The binder covered a broad surface of a DUF35 domain-containing protein from Bacillota, running from the N-terminal helix, across a loop, to the face of several strands. It was a 63-residue minibinder with three helices. All structures and binding outcomes here came from prediction rather than experiment.

Target: MQKSIIRGYYEDLEQKKLIGKKCRKCGKITFPPTAICEHCGSREIDAFELSGEGELLFVSHSMAPPPNPRFNKIAPYAYGHVRLQEGVFVQGIITGVGIDPESLLEFYQKCPVKVVPDIIEAEGLSILAFKIK

Starting binder: QSEPEKIIESNRRWARAKKKDFNPEDRELVLALVPLPSPSPGLSPEEREAFYSFYDAIKELLQ

Predicted complex (target, then binder):
């Protein structure tokens, strides 16, 4: 059977490539990648490498076990929302940030801040993350 | 339109697209897209909704 799009995403991420899709009809980007453009529904979409660079807009942290036990051993962590320079919104783990309430409160005053991509491992799976530039 | 509103709309739009190619065998891989923590109390109501929006959209997709 055909390789699924999501499996390809994780394979590319393992190779340090952040791959979404760019639509030939509307020109907009779909991320994470899917078989159709999220904006117009076209199947005429092509693999498109994203930089992973952007701005962290706001951040929070985990004080409790995450709903997915895959992340138990790396919890607690910061989690935030990033606007990539290509205009895409991405959410993910933020590395290199203090996770105590005081550190996160101070950090809110600094957002937006520039970030670059990072990759972490959770139970053998590569996970997109971001670190402060 | 605020940045949290854009994020919420983006996550919902993405989930509608993902439903078109979702394979149940890939369930765990899709869930791994959202390592959701509990948001801190300092977030605005809109920012809090944005934090949950991807998780909520994926949970609905997987039903």
């Amino acid at each position: 059977m055909q390789k699924s799009i999501i499996r390809g995403y994780y394979e590319d991420l393992e190779q340090k490539k952040l791959i979404g899709k760019k639509c030939r009809k509307c020109g907009k980007i779909t991320f994470p990648p899917t078989a159709i453009c999220e904006h117009c529904g076209s199947r005429e979409i092509d693999a498109f490498e994203l930089s992973g660079e952007g701005e962290l807009l706001f951040v929070s942290h985990s004080m409790a076990p995450p709903p997915n036990p895959r992340f138990n051993k790396i919890a607690p962590y910061a989690y935030g929302h990033v606007r990539l320079q290509e205009g895409v919104f991405v959410q993910g783990i933020i590395t290199g940030v203090g996770i105590d309430p005081e550190s996160l409160l101070e950090f809110y005053q600094k957002c937006p801040v520039k970030v670059v991509p990072d990759i972490i491992e959770a139970e053998g799976l590569s996970i997109l993350a971001f670190k402060i530039k | 339109q605020s940045e949290p509103e854009k994020i919420i709309e983006s996550n919902r739009r993405w989930a509608r697209a993902k439903k078109k190619d979702f394979n149940p065998e890939d369930r765990e891989l899709v869930l791994a897209l959202v390592p959701l923590p509990s948001p801190s109390p300092g977030l605005s109501p809109e920012e809090r909704e944005a934090f949950y929006s991807f998780y909520d959209a994926i949970k609905e997709l997987l039903q």

All mutations were in the binder, and each mutant was made from and compared with the running best, initially the starting design.

## Mutant 1

I7F/A17L/Y55F was predicted to impair binding greatly. Binder Ile7, in the first helix, had nestled against target Phe58, His81 and Phe89; phenylalanine lost Phe89, perhaps fitting less well than the branched chain. Leu17 gave up alanine's contacts with target Ile36 and Glu38, while Phe55 kept target Pro67 and added Met63.

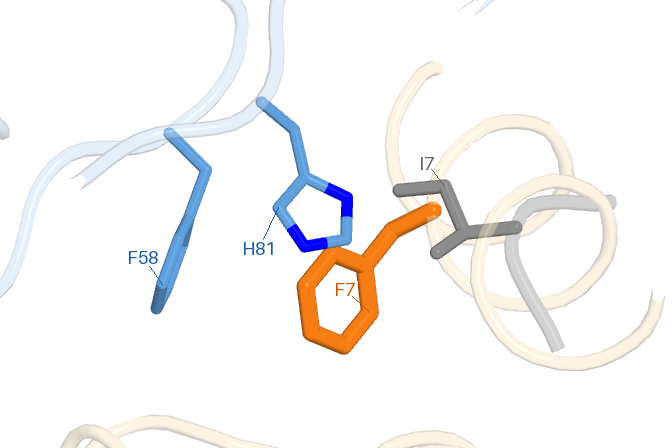
I7F beside target Phe58 and His81, with the old side chain gray, the new one orange and target residues blue. Dashes in these pictures mark polar contacts in a single prediction; the text counts only contacts that most of the models share.

## Mutant 2

E3Y/D26W/L29I ranked far lower. Binder Asp26, in a loop, had formed a hydrogen bond with target Ser4 and a salt bridge with Arg7, both lost with tryptophan. Ile29 reached fewer target residues than leucine had, and Tyr3 traded a salt bridge to target Arg83 for packing. The lost charge pairs may have contributed.

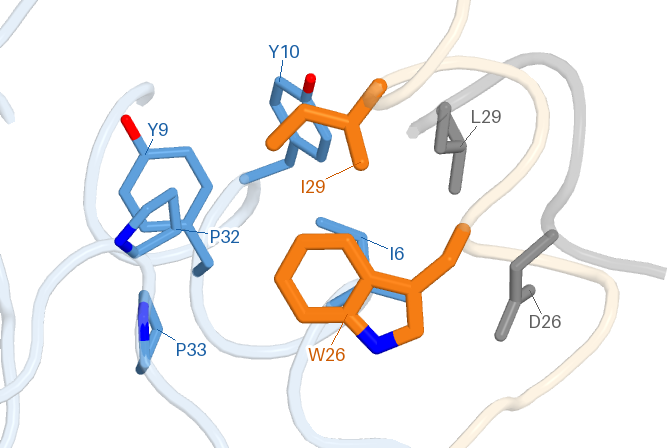
L29I and D26W near target Ile6, Tyr9 and Tyr10.

## Mutant 3

V34A/L36P/G42S left the ranking essentially unchanged. All three original loop residues had only brushed the target. Binder Pro36 settled against target Pro66, Pro67, Asn68 and Phe71 and took over its neighbour's backbone hydrogen bond to Tyr77, while Ala34 and Ser42 made no lasting contact. The starting design was kept.

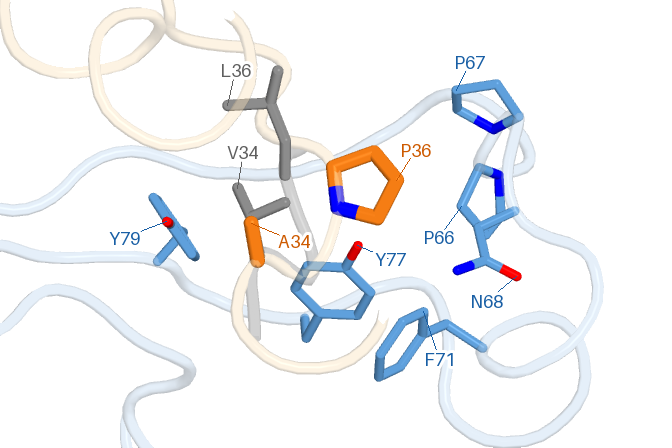
L36P and V34A near target Pro66, Pro67, Phe71 and Tyr79.

## Mutant 4

With R13K/F54L/Y55P, predicted affinity stayed about level. Binder Lys13 lay against target Glu38 but lacked arginine's salt bridge to it and hydrogen bond to His39. In the third helix, Leu54 preserved contact with target Gln91, while Pro55 left Pro67. These losses were tolerated, but the mutant was not adopted.

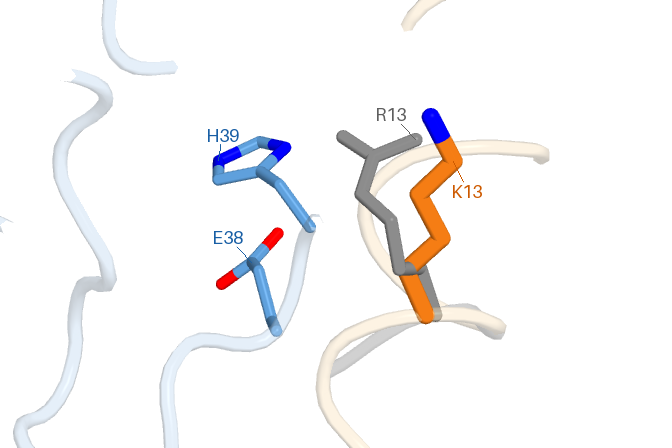
R13K beside target Glu38 and His39.

## Mutant 5

S10K/L36P/S38P ranked about the same. Binder Ser10 had only grazed target Glu38; the longer, positive lysine formed a salt bridge with it and a hydrogen bond to the backbone of target Phe31. Both prolines stayed peripheral. Binder Asn11 lost its hydrogen bond to target Gln91, possibly offsetting the gain, and the running best stood.

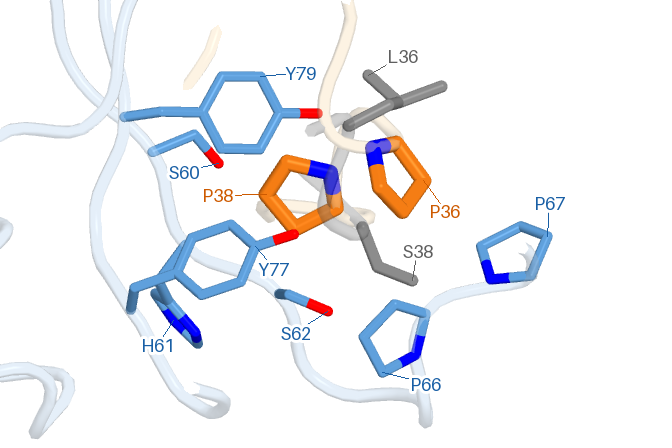
S38P and L36P near target Ser60, His61, Pro67 and Tyr79.

## Mutant 6

S10K/V34S/F54L was predicted to improve binding and became the running best. Binder Lys10 again engaged target Glu38 and Phe31, and this time binder Asn11 kept its hydrogen bond. Ser34 made only glancing contact, and Leu54 rested on target Gln91 as phenylalanine had. The new charge pair was a plausible contributor, although S10K and F54L had each appeared in a mutant that gained nothing.

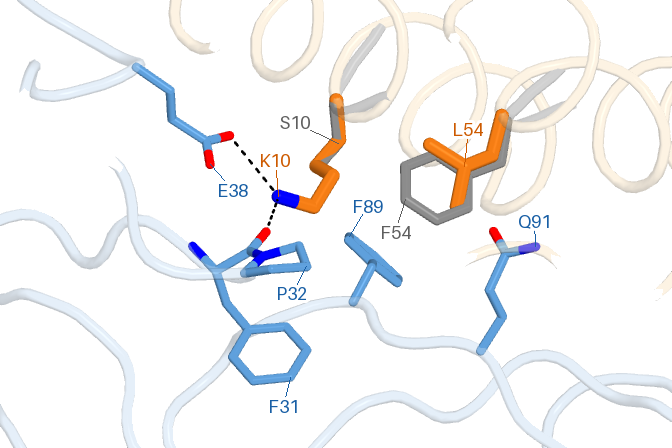
S10K and F54L with target Phe31, Glu38 and Gln91.

## Mutant 7

P37G/G42F/F51D ranked higher and was carried forward. In the binder's long loop, Phe42 covered target Leu104, Leu105 and Tyr108, a hydrophobic patch that glycine had scarcely reached. In the third helix, Asp51 exchanged broad aromatic packing for hydrogen bonds to target Ser60 and His81. Gly37, like proline, stayed marginal. Both greasy burial and polar pairing may have helped, but neither was tested alone.

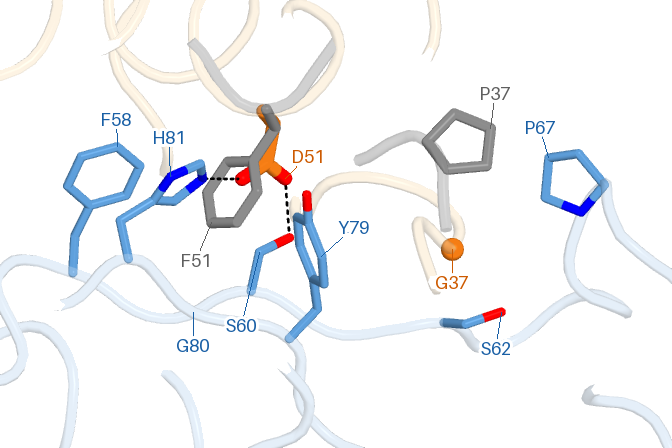
F51D and P37G with target Ser60, Pro67, Tyr79 and His81.

## Mutant 8

Predicted affinity was far lower for V30F/L43Q/A50L. Binder Leu43 had lain against target Ser60 and Tyr108, which polar glutamine only skimmed, and nearby binder Ser40 lost its hold on target Ser60 and His61. Phe30 gained target Ile6, and Leu50 gained Phe58 and His81, but this extra packing apparently could not compensate for a loosened loop.

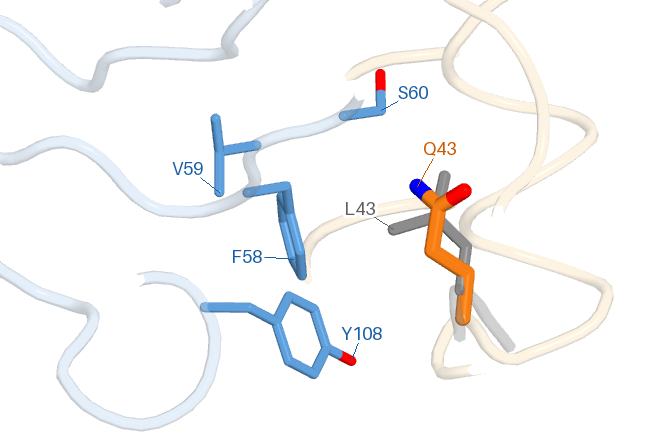
L43Q near target Val59, Ser60 and Tyr108.

## Mutant 9

N11R/L29F/S38T made little predicted difference and was set aside. Binder Phe29 reproduced leucine's contacts with target Ile6, Arg7, Tyr10 and Leu125, suggesting room for a larger hydrophobe. Arg11 hydrogen-bonded to target His81 instead of Gln91. Thr38 added backbone hydrogen bonds to target His61 and Tyr79, without net benefit.

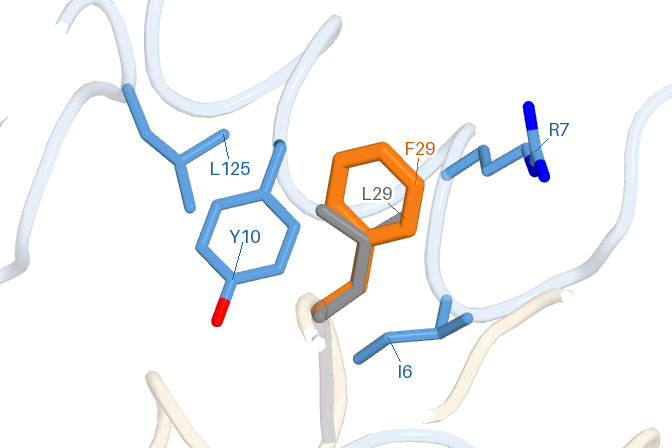
L29F against target Ile6, Arg7, Tyr10 and Leu125.

## Mutant 10

R13K/A32V/E47K ranked far lower, and no reliable complex was predicted, so there were no new contacts to interpret. R13K had been tolerated earlier, casting suspicion on the other mutations. Valine may have crowded the space near target Tyr10 and Phe71, or the charge reversal may have disrupted binder Glu47's hydrogen bond to target Tyr108.

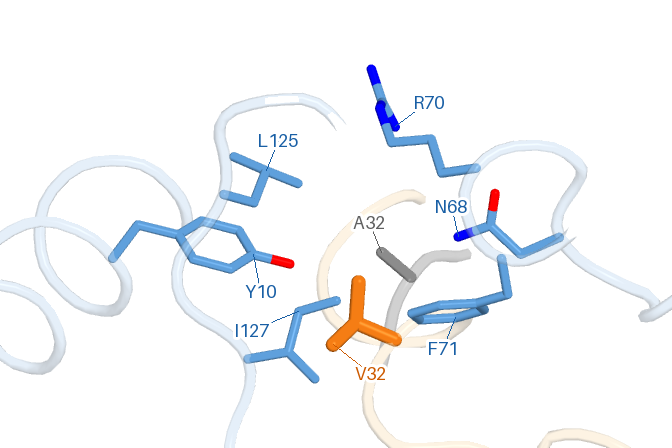
A32V near target Tyr10, Phe71 and Leu125.

## Mutant 11

D21F/S40A/L43V was predicted to impair binding severely. Binder Phe21 touched target Thr34 and Ile36 but lost aspartate's hydrogen bond to the Ala35 backbone. Ala40 dropped serine's hydrogen bond to the target His61 backbone, and the shorter Val43 kept Tyr108 but not Ser60. Removing these polar anchors probably contributed.

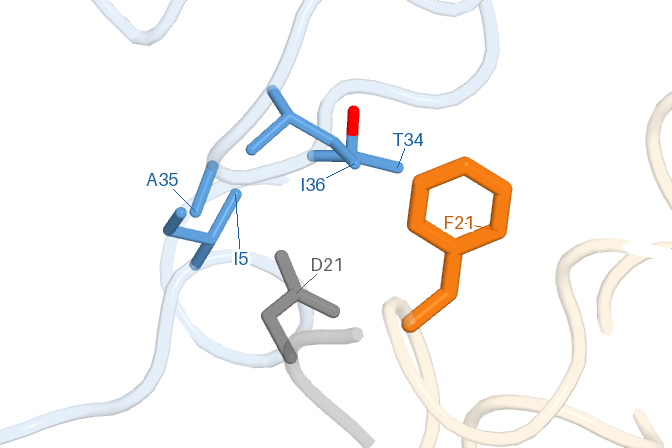
D21F beside target Thr34, Ala35 and Ile36.

## Mutant 12

For S40I/E47F/A50R, predicted affinity fell steeply. Binder Ile40 touched target His61 without serine's hydrogen bond, Phe47 lost glutamate's bond to target Tyr108, and Arg50 found no stable partner. Binder Phe42 also slipped off target Leu104 and Tyr108, suggesting that the original polar residues had helped position the loop.

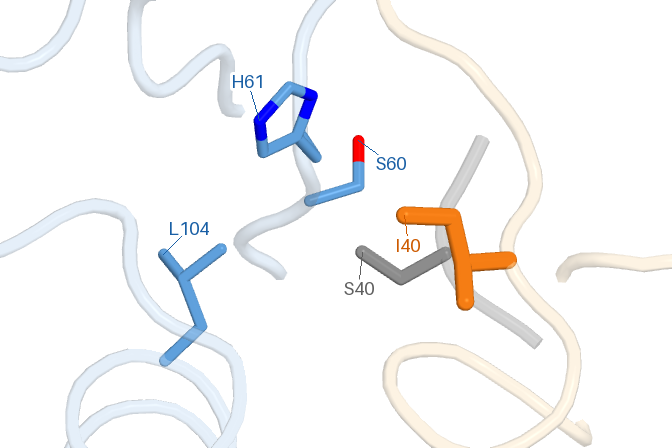
S40I near target Ser60, His61 and Leu104.

## Mutant 13

L29D/V30A/L36M ranked far lower, and the binder docked differently. Binder Asp29, in the second helix, paired with target Ser4 and Arg7 but abandoned Tyr10 and Leu125. Ala30 hardly met the target, and Met36 left target Tyr79 for a backbone hydrogen bond to Asn68. A new salt bridge seemed a poor substitute for leucine's hydrophobic packing.

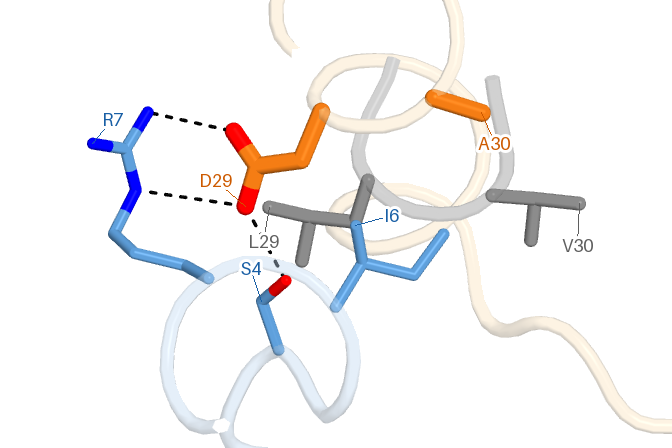
L29D and V30A near target Ser4, Ile6 and Arg7.

## Mutant 14

K10L/K18L/D51K was predicted to impair binding. Binder Leu10 packed against target Phe31, Phe89, Val90 and Gln91 but lost the salt bridge to Glu38, as did binder Arg13. Leu18 moved from target Thr34 to Ile6. Lys51 still bonded to target Ser60 but reached the His61 backbone instead of His81. Leaving the acidic Glu38 unpaired may have been costly.

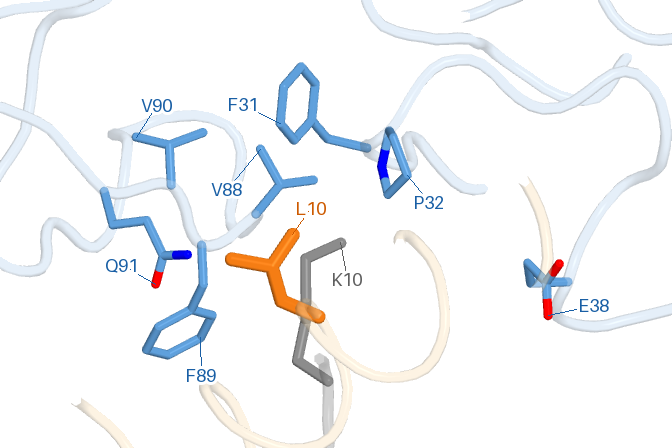
K10L among target Phe31, Glu38, Phe89 and Gln91.

## Mutant 15

W14Y/L29Y/Y55F ranked much lower. The binder shifted, and none of the new residues held a contact. Binder Trp14 had rested on target Pro32, Thr34 and Glu38 and hydrogen-bonded to the Pro32 backbone, an arrangement tyrosine may not reproduce. Since phenylalanine had been tolerated at binder position 29, tyrosine's hydroxyl was another suspect.

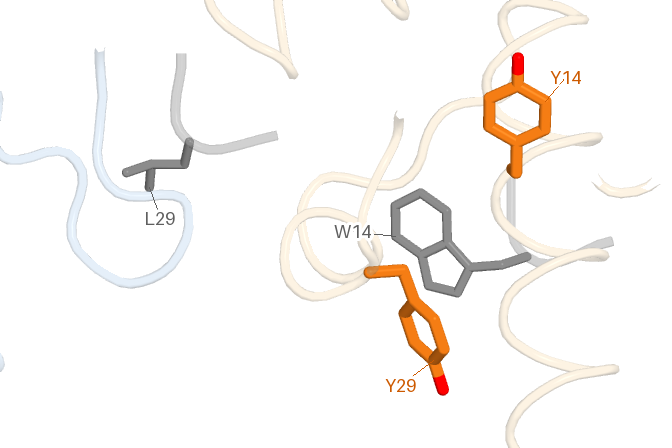
W14Y and L29Y, with no target residue close enough to be drawn.

## Mutant 16

Predicted affinity was lower with I7N/F42Y/L43I. Binder Tyr42 kept phenylalanine's packing and added a hydrogen bond to the target Val59 backbone, while Ile43 retained leucine's partners. Asn7 bonded to target His81 but left Phe58, so lost hydrophobic contact there was a plausible cause. Binder Leu33 also lost contacts with target Tyr9 and Tyr10.

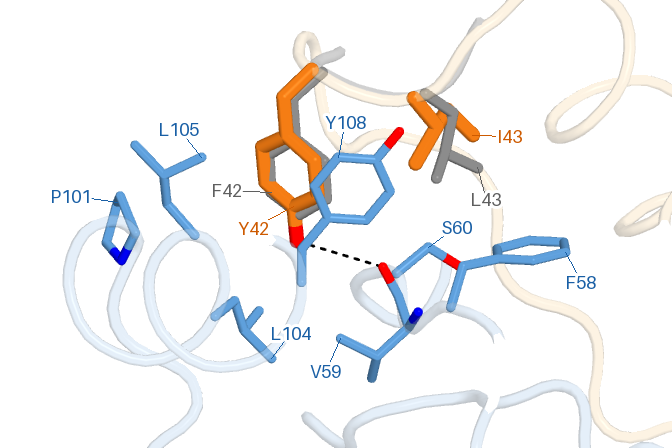
F42Y and L43I with target Val59, Leu104, Leu105 and Tyr108.

## Mutant 17

I7H/R13N/S40N ranked lower. Binder His7 hydrogen-bonded to target His81 and, like asparagine, lost Phe58. The short, neutral Asn13 gave up arginine's bonds to target Glu38 and His39, while Asn40 stayed on Ser60 and His61. Every replacement of binder Ile7 had now lost an aromatic partner, though always alongside other mutations.

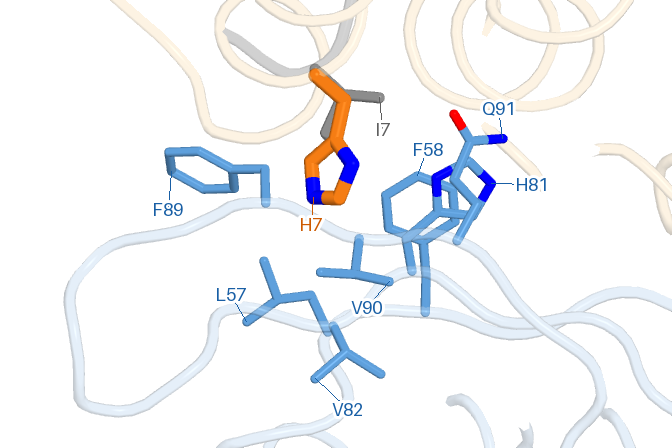
I7H among target Phe58, His81 and Phe89.

## What the predictions favored

The overall best was mutant 7, carrying S10K/V34S/P37G/G42F/F51D/F54L. It ranked far higher than the starting design, with a confidently predicted interface.

Final binder: QSEPEKIIEKNRRWARAKKKDFNPEDRELVLALSPLGSPSPFLSPEEREADYSLYDAIKELLQ

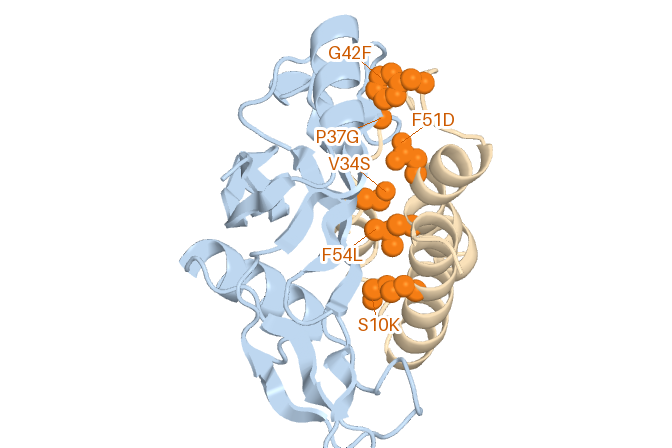
The final complex, with the target pale blue, the binder pale orange and side chains changed from the start as orange spheres.

Because mutations came in groups, preferences at single positions remained inferences. The predictions favored hydrophobic anchors on the binder: Ile7 on target Phe58, His81 and Phe89; Trp14 on target Pro32; leucine or phenylalanine at 29 on target Ile6 and Tyr10; and Phe42 with Leu43 around target Tyr108.

They also favored matched polar partners: binder Lys10 and Arg13 for target Glu38, Asp21 and Ser40 for the target backbone, Asp26 for target Arg7, Glu47 for target Tyr108, and Asp51 for target Ser60 and His81. Binder positions 34, 38 and 54 appeared more forgiving. The changes to avoid were polar or charged residues at the hydrophobic anchors, and greasy residues in place of those hydrogen bonds and salt bridges, even where they added packing.